# Antibody Fv variants against a Tse2 ADP-ribosyltransferase toxin domain-containing protein from Polyangiaceae

Target sequence: MSASSPKMYRAMIPQPSSTSTPLIPAVGTDGNKLGVRVPPHPRADVHPDSSGNVGPIGEGLSVAPSLRKLPQVLVPERLRDKRPGARGSNTLQVFCLGEGAFVRAPVGDSLELFPTSSSHGVIQPIRTTPVEEYQQHLAATQTLWTVDET

Starting Fv, numbered sequentially along each chain: VH: QVQLQESGPGLVKPSETLSLTCTVSGGSDDNFPTADGWIRQPPGKGLEWIGSIFPGERTFYNPSLKSRVTISVDTSKNQFSLKMNSMTAADTAVYYCARASRRYDGDDFYTPYYYFAYWGQGTLVTVSS VL: QSALTQPPSVSGAPGQRVAISCTGSSANLGGAYYIHWYQQLPRTAPKLLIYGNSKRASGVPDRFSGSQSGTSASLVITGLQPEDEADYFCQSYVLSTREFVFGTGTKVTVL

A model of the two together, with the target as the first chain:
């Protein structure tokens, strides 16, 4: 199986794990979890249309191409040697998914990376999709994320 | 760099449909698709957003105009178009096409904002019998 | 769609400071509030001046500055020059509806 997904970074709270399980991101709709905020949240990441659908318009789950491209407020303070000025909560972990170039490309069958700048992109649905289904597709990537704080 | 040019008739009869096309040429180092839009300005007045088309051909319109506006894209020609039905004298204006840029602020990584970074020269459309 | 509110006009002598306000309603903002500014010289298309409340577009002199507090934003021109005589528009983006909202416009006159 090729690692065709783009390499993407996001600071997220880890799910509480058993003693032998690698850390994985907590699923949820807070801004520091694996999922998107929706209305009525004042800073919603996506806004469903009148039929309850989202994407693909360049809005979705925010990611960066590298740890150094994450905002200083999101990188744990303990990582200042790798991200100068890091001042984020030490409860966060920097998760990574994929190995490919940071370009528009599939993330599994239902999602894609959509770069919005040289330092930011979103994981969005590849087609107009019910918002609940989109949340489920994001959550299904949970075990594909690994901690990469190098 | 990115250049936009409006084309279409400068005169439209009342009750008829306006049809304008915007041709996009040039490129930039940051080739990140965003939204393209139409904005109009009646003589001596302010700017009014008509509508925009986003990636995936998703369209959004000014609520006051939505019932008579259609925006579409032809990617093979690098063009997007405006159709506006039922034109009246109140629709006489300079019509601009524009391309938005999208940013996620450095300290607010998750909240996008959009602004029109590139504008066409504008084309005057007069509605007269 | 309701416009953002700007004063119709402001004026100043060369070298002076002028400020232009831009005020949204709570209905137009939905949370985060980012204001962009455009300069429109006579008989020309609008040109981006300030984006993201305070960032200057390429080539814009540092005598132009922007700021935002609450539901209000301000464009300040210091060291006013004759070529600054133009119309100025603010613009917001309503994330919940994907609407682009322009301000009513302000004519700057250099005396």
């Amino acid at each position: 199986m090729s690692a065709s997904s783009p390499k993407m970074y996001r600071a997220m709270i880890p799910q509480p794990s058993s003693t032998s399980t690698p850390l994985i991101p907590a699923v949820g709709t807070d801004g520091n979890k694996l999922g998107v905020r929706v209305p009525p949240h004042p800073r919603a990441d996506v806004h469903p249309d009148s039929s309850g659908n989202v994407g693909p318009i360049g809005e979705g789950l925010s990611v960066a191409p590298s740890l150094r491209k994450l905002p200083q407020v999101l990188v744990p303070e303990r990582l200042r040697d790798k991200r100068p000025g890091a001042r984020g909560s030490n409860t966060l972990q920097v998760f990574c998914l994929g190995e490919g170039a940071f370009v528009r490309a599939p993330v599994g069958d239902s999602l894609e990376l959509f770069p919005t700048s040289s330092s930011h992109g979103v994981i969005q649905p590849i087609r107009t999709t019910p918002v609940e289904e989109y949340q489920q597709h994001l959550a299904a990537t949970q075990t594909l994320w690994t901690v990469d704080e190098t | 760099q990115v250049q936009l040019q409006e084309s279409g008739p400068g005169l439209v009869k009342p009750s008829e449909t306006l049809s304008l096309t915007c041709t996009v040429s040039g490129g930039s180092d940051d080739n990140f698709p965003t939204a393209d839009g139409w904005i109009r300005q009646p003589p001596g007045k302010g700017l009014e957003w008509i509508g925009s088309i986003f990636p995936g051909e998703r369209t959004f319109y000014n609520p006051s105009l939505k019932s008579r506006v259609t925006i579409s894209v032809d990617t093979s020609k690098n063009q997007f178009s405006l159709k506006m039905n039922s034109m009246t004298a109140a629709d006489t204006a300079v019509y601009y096409c524009a391309r938005a840029s999208r940013r996620y602020d450095g300290d607010d990584f998750y909240t996008p904002y959009y602004y029109f970074a590139y504008w066409g020269q504008g084309t005057l459309v007069t509605v007269s019998s | 769609q309701s416009a953002l509110t700007q004063p119709p006009s402001v004026s100043g002598a060369p070298g002076q400071r002028v400020a232009i306000s831009c005020t949204g309603s709570s209905a137009n903002l939905g949370g985060a509030y980012y204001i962009h500014w455009y300069q429109q010289l006579p008989r020309t298309a609008p040109k981006l001046l300030i984006y993201g409340n305070s960032k200057r577009a390429s080539g814009v002199p540092d005598r132009f500055s922007g700021s935002q507090s609450g539901t209000s934003a301000s464009l300040v021109i210091t060291g006013l020059q004759p070529e600054d005589e133009a119309d100025y528009f603010c613009q917001s983006y309503v994330l919940s509806t994907r609407e682009f909202v322009f301000g009513t416009g302000t004519k700057v006159t250099v005396l």

All structures and effects on binding were predicted computationally rather than measured.

## 1. Heavy F32S + F109V

Predicted affinity diminished relative to the starting design, which remained the current lead. Heavy Phe109 (CDR-H3) had nestled among target Ser62, Val63, Ala64, Leu70, Pro71, Leu74 and His120; valine reached only Leu74. Heavy Ser32 (CDR-H1) traded packing on target Pro115–Ser117 for hydrogen bonds to the Thr116 backbone. The pose shifted, plausibly because valine underfilled a largely hydrophobic pocket.

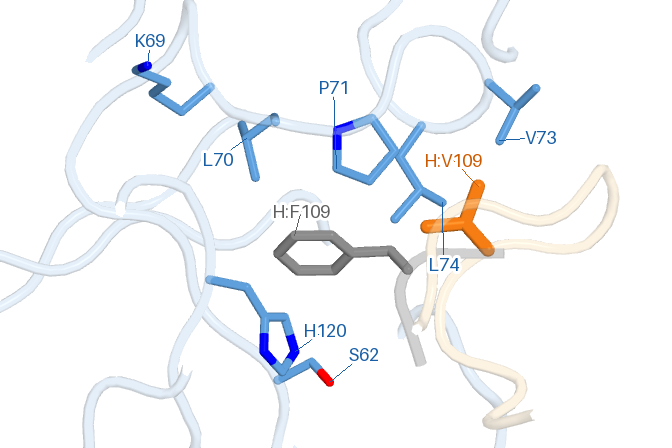
Heavy F109V near target Leu70, Pro71, Leu74 and His120, with the old side chain gray, the new one orange and target residues blue. These views use one predicted model apiece and draw its polar contacts as dashes; some don't hold up in repeat predictions, and the text doesn't count them.

## 2. Heavy R102L + T111S

This pair was a large downgrade to modelled binding. In CDR-H3, heavy Arg102 had rested against target Thr116, while heavy Thr111 grazed target Arg43. The variant could not be placed reliably, so neither replacement could be singled out.

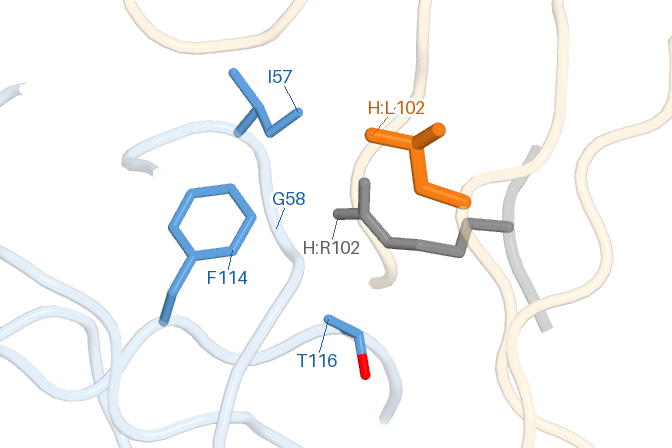
Heavy R102L with target Ile57, Gly58, Phe114 and Thr116.

## 3. Heavy D108S

This replacement was expected to weaken binding. Heavy Asp108 (CDR-H3) had formed a salt bridge with target Arg43, whereas the neutral serine made no persistent contact. Heavy Thr111 gained packing against Arg43, which apparently did not compensate for the lost charge pair.

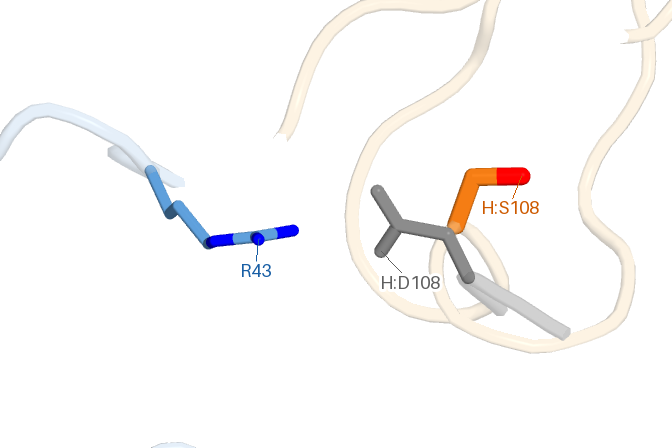
Heavy D108S with target Arg43.

## 4. Heavy F54V + R58G + G106R + light R98I

Computed affinity fell sharply. Heavy Arg58 (CDR-H2) and light Arg98 (CDR-L3) had formed salt bridges with target Asp49 and Glu59, respectively, and both touched target Ile57. Heavy Phe54 and Gly106 had lacked stable contacts. Removing both arginines' contacts together may have been costly, but no dependable pose emerged to confirm this.

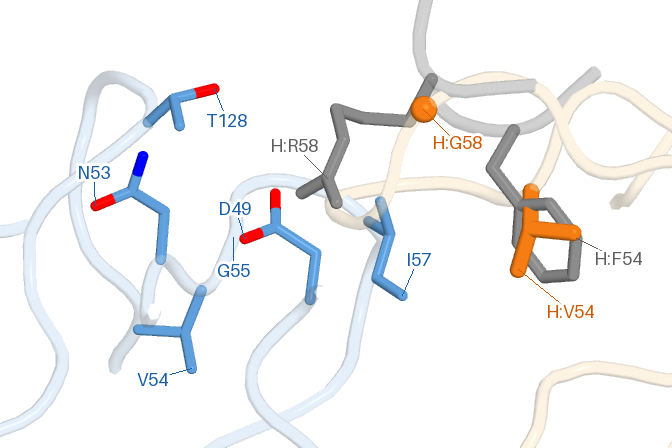
Heavy R58G + F54V, laid onto the earlier pose, with target Asp49, Val54 and Ile57.

## 5. Heavy F32Y

This replacement was a predicted upgrade and became the current lead. Heavy Tyr32 lay against target Pro115, Thr116 and Ser117, just as phenylalanine had, while heavy Tyr110 lost its packing on target Gly31. A hydroxyl might suit this partly polar surface, but the contacts did not explain the gain.

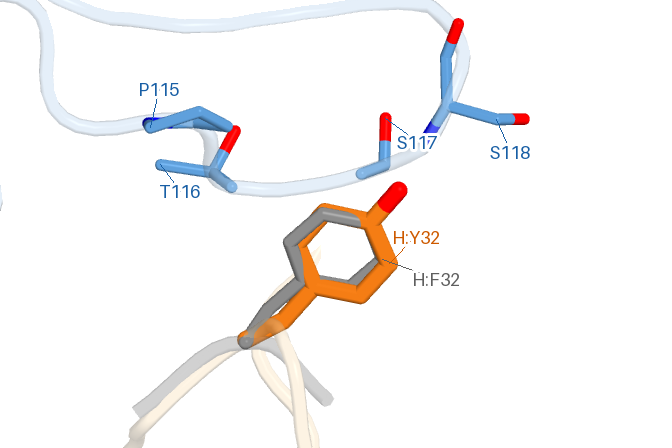
Heavy F32Y with target Pro115, Thr116 and Ser117.

## 6. Heavy R58S + Y104E + Y110T + light S96D

These replacements were expected to weaken binding greatly. In CDR-H3, heavy Tyr104 had covered target Thr116 and His120, and heavy Tyr110 had met target Ser62 and Leu74. Heavy Arg58 and light Ser96 had been only marginally engaged. Losing both aromatic rings was a plausible cause, although the variant's placement was too uncertain to tell.

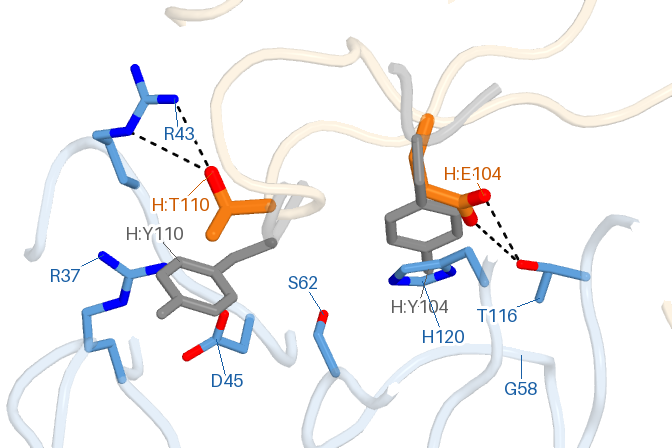
Heavy Y110T + Y104E with target Ser62, Thr116 and His120.

## 7. Heavy Y104K + light R98K

Predicted affinity dropped far below that of the current lead. Heavy Lys104 gave up tyrosine's packing on target Thr116 and His120; it paired with target Asp45 but came close to the like-charged Arg37. Light Lys98 lost the salt bridge to target Glu59 and only brushed His47. The new charge pair seemingly could not offset the repulsion and lost contacts.

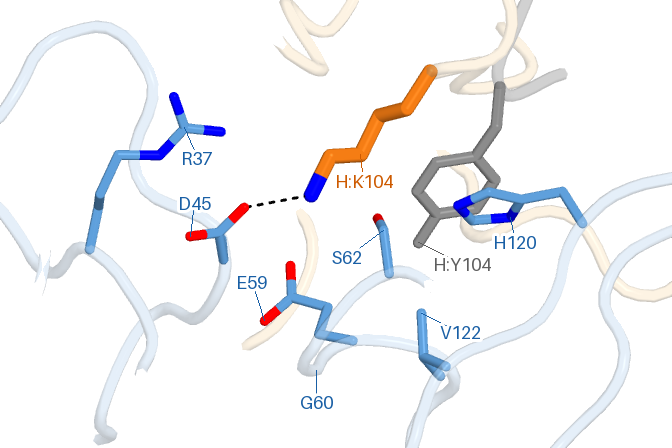
Heavy Y104K with target Arg37, Asp45 and His120.

## 8. Heavy Y32R + P55G + Y104R + Y114M

This set amounted to a major downgrade in modelled binding. Heavy Tyr32 had contacted target Pro115–Ser117, heavy Pro55 (CDR-H2) target Ile57, and heavy Tyr104 target Thr116 and His120; heavy Tyr114 had no lasting partner. No credible pose was obtained, though the result was consistent with a preference for tyrosine at heavy position 104.

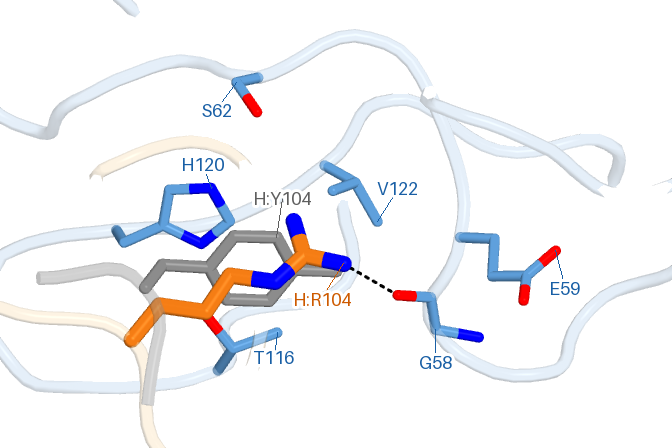
Heavy Y104R with target Thr116, His120 and Val122.

## 9. Heavy Y32N + light Y93G + S96K + R98F

This variant was expected to bind more strongly and became the current lead. Heavy Asn32 exchanged ring packing for a hydrogen bond to the target Thr116 backbone. In CDR-L3, light Phe98 kept arginine's packing on target His47 without the Glu59 salt bridge, light Lys96 skimmed target Pro39, and light position 93 remained unengaged.

Elsewhere, heavy Phe54 settled against target Ile57, and heavy Arg58 and Arg102 gained hydrogen bonds to the backbones of target Asn53 and Ile57, respectively. The benefit may have come from this wider adjustment and could not be assigned to one replacement.

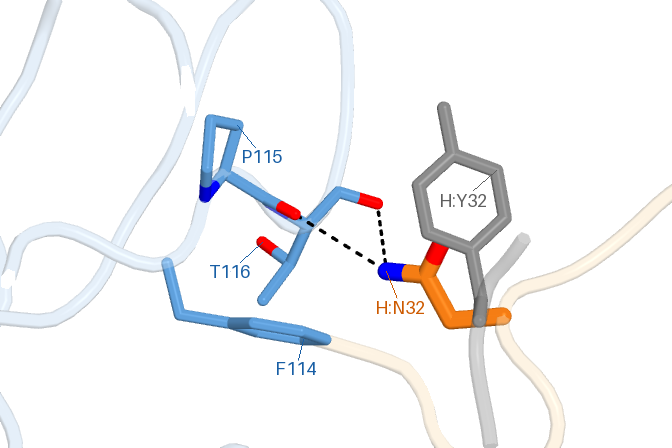
Heavy Y32N, with the old binder laid onto the new pose, beside target Phe114, Pro115 and Thr116.

## 10. Heavy Y104G + F109I + P112I + light G30S

Computed affinity diminished steeply. Heavy Tyr104 had hydrogen-bonded to the target Gly58 backbone and lain across Thr116, His120 and Val122. Heavy Phe109 and Pro112 had touched target Pro71 and Glu59, respectively, and light Gly30 (CDR-L1) had grazed target Pro42. Stripping CDR-H3 of aromatic bulk probably contributed, but the pose was unresolved.

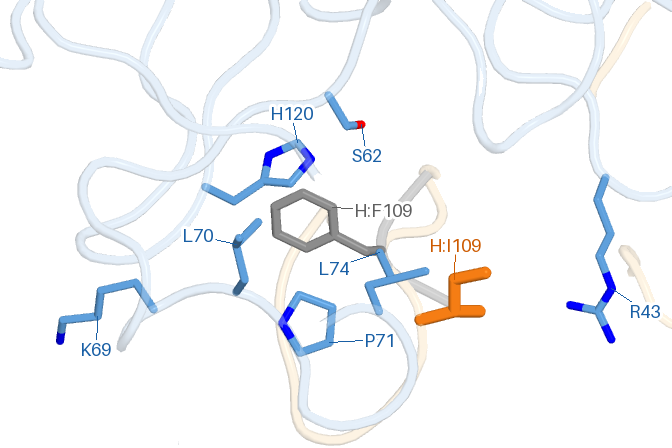
Heavy F109I, laid onto the earlier pose, with target Leu70, Pro71, Leu74 and His120.

## 11. Heavy R102K + D108Y + P112G + light G31P

This combination was a downgrade to predicted binding. Heavy Lys102 lost arginine's hydrogen bond to the target Ile57 backbone, and heavy Gly112 lost proline's contact with target Glu59. Heavy Tyr108 still packed against target Arg43 and gained a backbone hydrogen bond to Arg37, but could not form the salt bridge. Light Pro31 scarcely reached target Arg43. Several CDR-H3 losses may have added up.

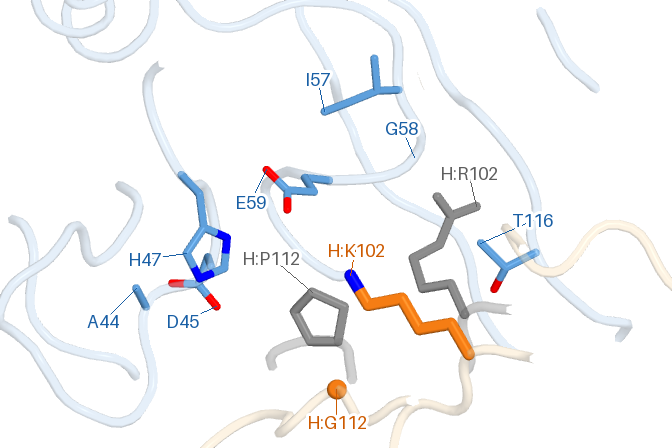
Heavy R102K + P112G with target Ile57, Gly58 and Glu59.

## 12. Heavy P55N + R58L

This pair was predicted to strengthen binding and became the current lead. Heavy Asn55 donated a hydrogen bond to the target Pro56 backbone, where proline had merely brushed Ile57. Heavy Leu58 preserved packing on target Asp49, Val54 and Ile57, while surrendering the Asp49 salt bridge and Asn53 hydrogen bond.

Nearby, heavy Glu57 gained a hydrogen bond to target Thr128, and heavy Phe60 met target His47 and Pro48. A closer fit of CDR-H2 apparently outweighed the lost charge pair.

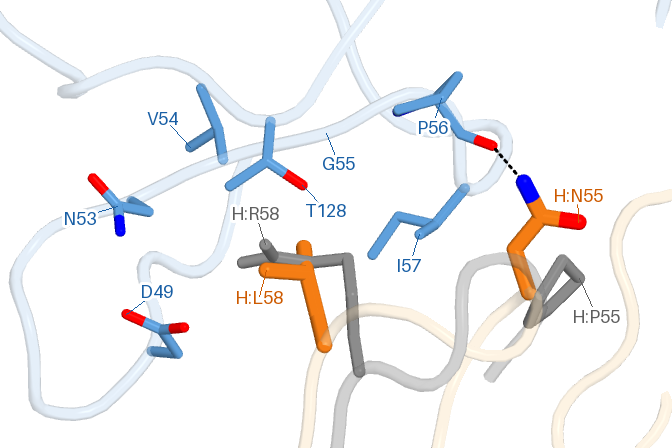
Heavy R58L + P55N with target Asp49, Val54, Pro56 and Ile57.

## 13. Heavy F109W + P112R

Modelled affinity declined from the current lead. Heavy Trp109 kept target Leu70 and Pro71 and reached Lys69 and Ser119, but lost phenylalanine's contacts with Ser62–Ala64, Leu74 and His120, including the backbone hydrogen bonds. Heavy Arg112 added a salt bridge to target Glu59 and hydrogen bonds to Ala44, Asp45 and His47. Tryptophan may have been too large for the pocket, a cost these polar gains did not appear to repay.

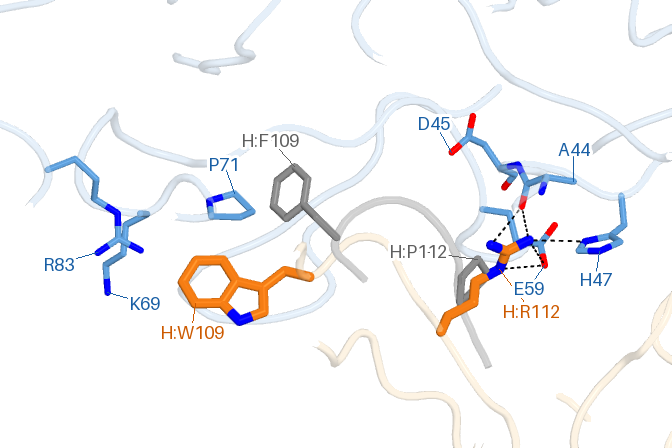
Heavy F109W + P112R with target Asp45, Glu59, Lys69 and Pro71.

## 14. Heavy N31S + N55D + G106D + Y114F

These replacements were an expected downgrade to binding. Heavy Asp55 lost the hydrogen bond to the target Pro56 backbone, and heavy Phe114 kept packing on target Glu59 but lost tyrosine's hydrogen bond to it. Heavy positions 31 and 106 made little contact before or after. The removal of side-chain hydrogen-bond donors offered a likely explanation.

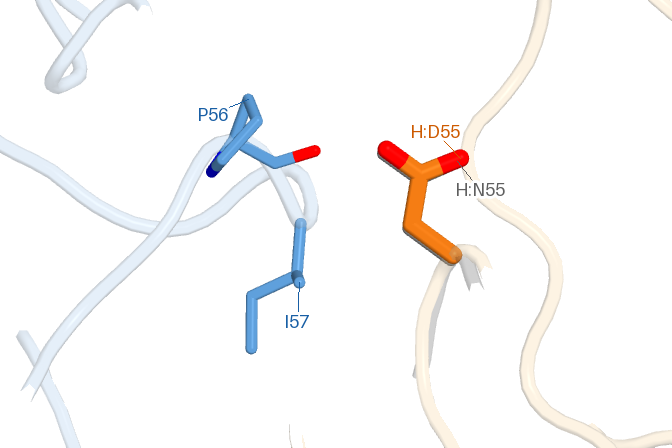
Heavy N55D with target Pro56 and Ile57.

## Final design and target preferences

Variant 12 was the best overall, with a confidently modelled interface and far stronger predicted binding than the start. It carried heavy F32N + P55N + R58L and light Y93G + S96K + R98F.

Final sequence: VH: QVQLQESGPGLVKPSETLSLTCTVSGGSDDNNPTADGWIRQPPGKGLEWIGSIFNGELTFYNPSLKSRVTISVDTSKNQFSLKMNSMTAADTAVYYCARASRRYDGDDFYTPYYYFAYWGQGTLVTVSS VL: QSALTQPPSVSGAPGQRVAISCTGSSANLGGAYYIHWYQQLPRTAPKLLIYGNSKRASGVPDRFSGSQSGTSASLVITGLQPEDEADYFCQSGVLKTFEFVFGTGTKVTVL

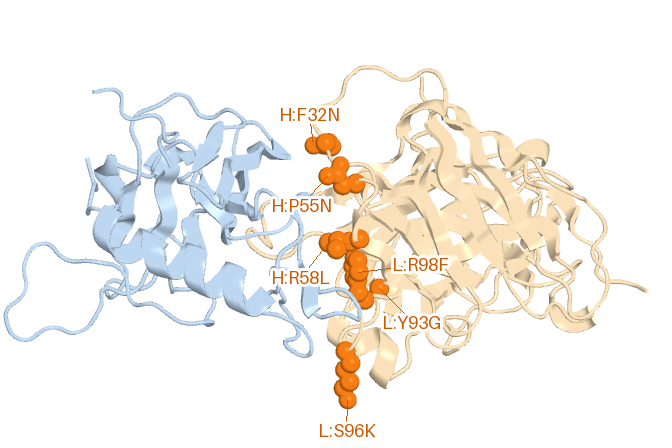
The final complex, with the target pale blue, the binder pale orange and side chains differing from the start as orange spheres.

The predictions favored an aromatic CDR-H3: heavy Phe109 in the pocket around target Leu70, Leu74 and His120, Tyr110 beside it, and Tyr104 over target Thr116 and Val122. Hydrogen-bond donors suited heavy positions 55, 102 and 114, facing the target Pro56 backbone, Ile57–Gly58 backbone and Glu59, respectively. Nonpolar heavy Pro33, Phe54 and Leu58 surrounded target Ile57, while heavy Phe60 and light Phe98 met target His47. Heavy position 32 accommodated tyrosine or asparagine.

The salt bridges from heavy position 58 and light position 98 appeared dispensable when packing was retained. Heavy Asp108 was preferred to serine, although its salt bridge was not among the final contacts. The predictions discouraged resizing heavy Phe109, making heavy position 104 charged or tiny, and removing the donors, with the caveat that these changes were tested only in combinations.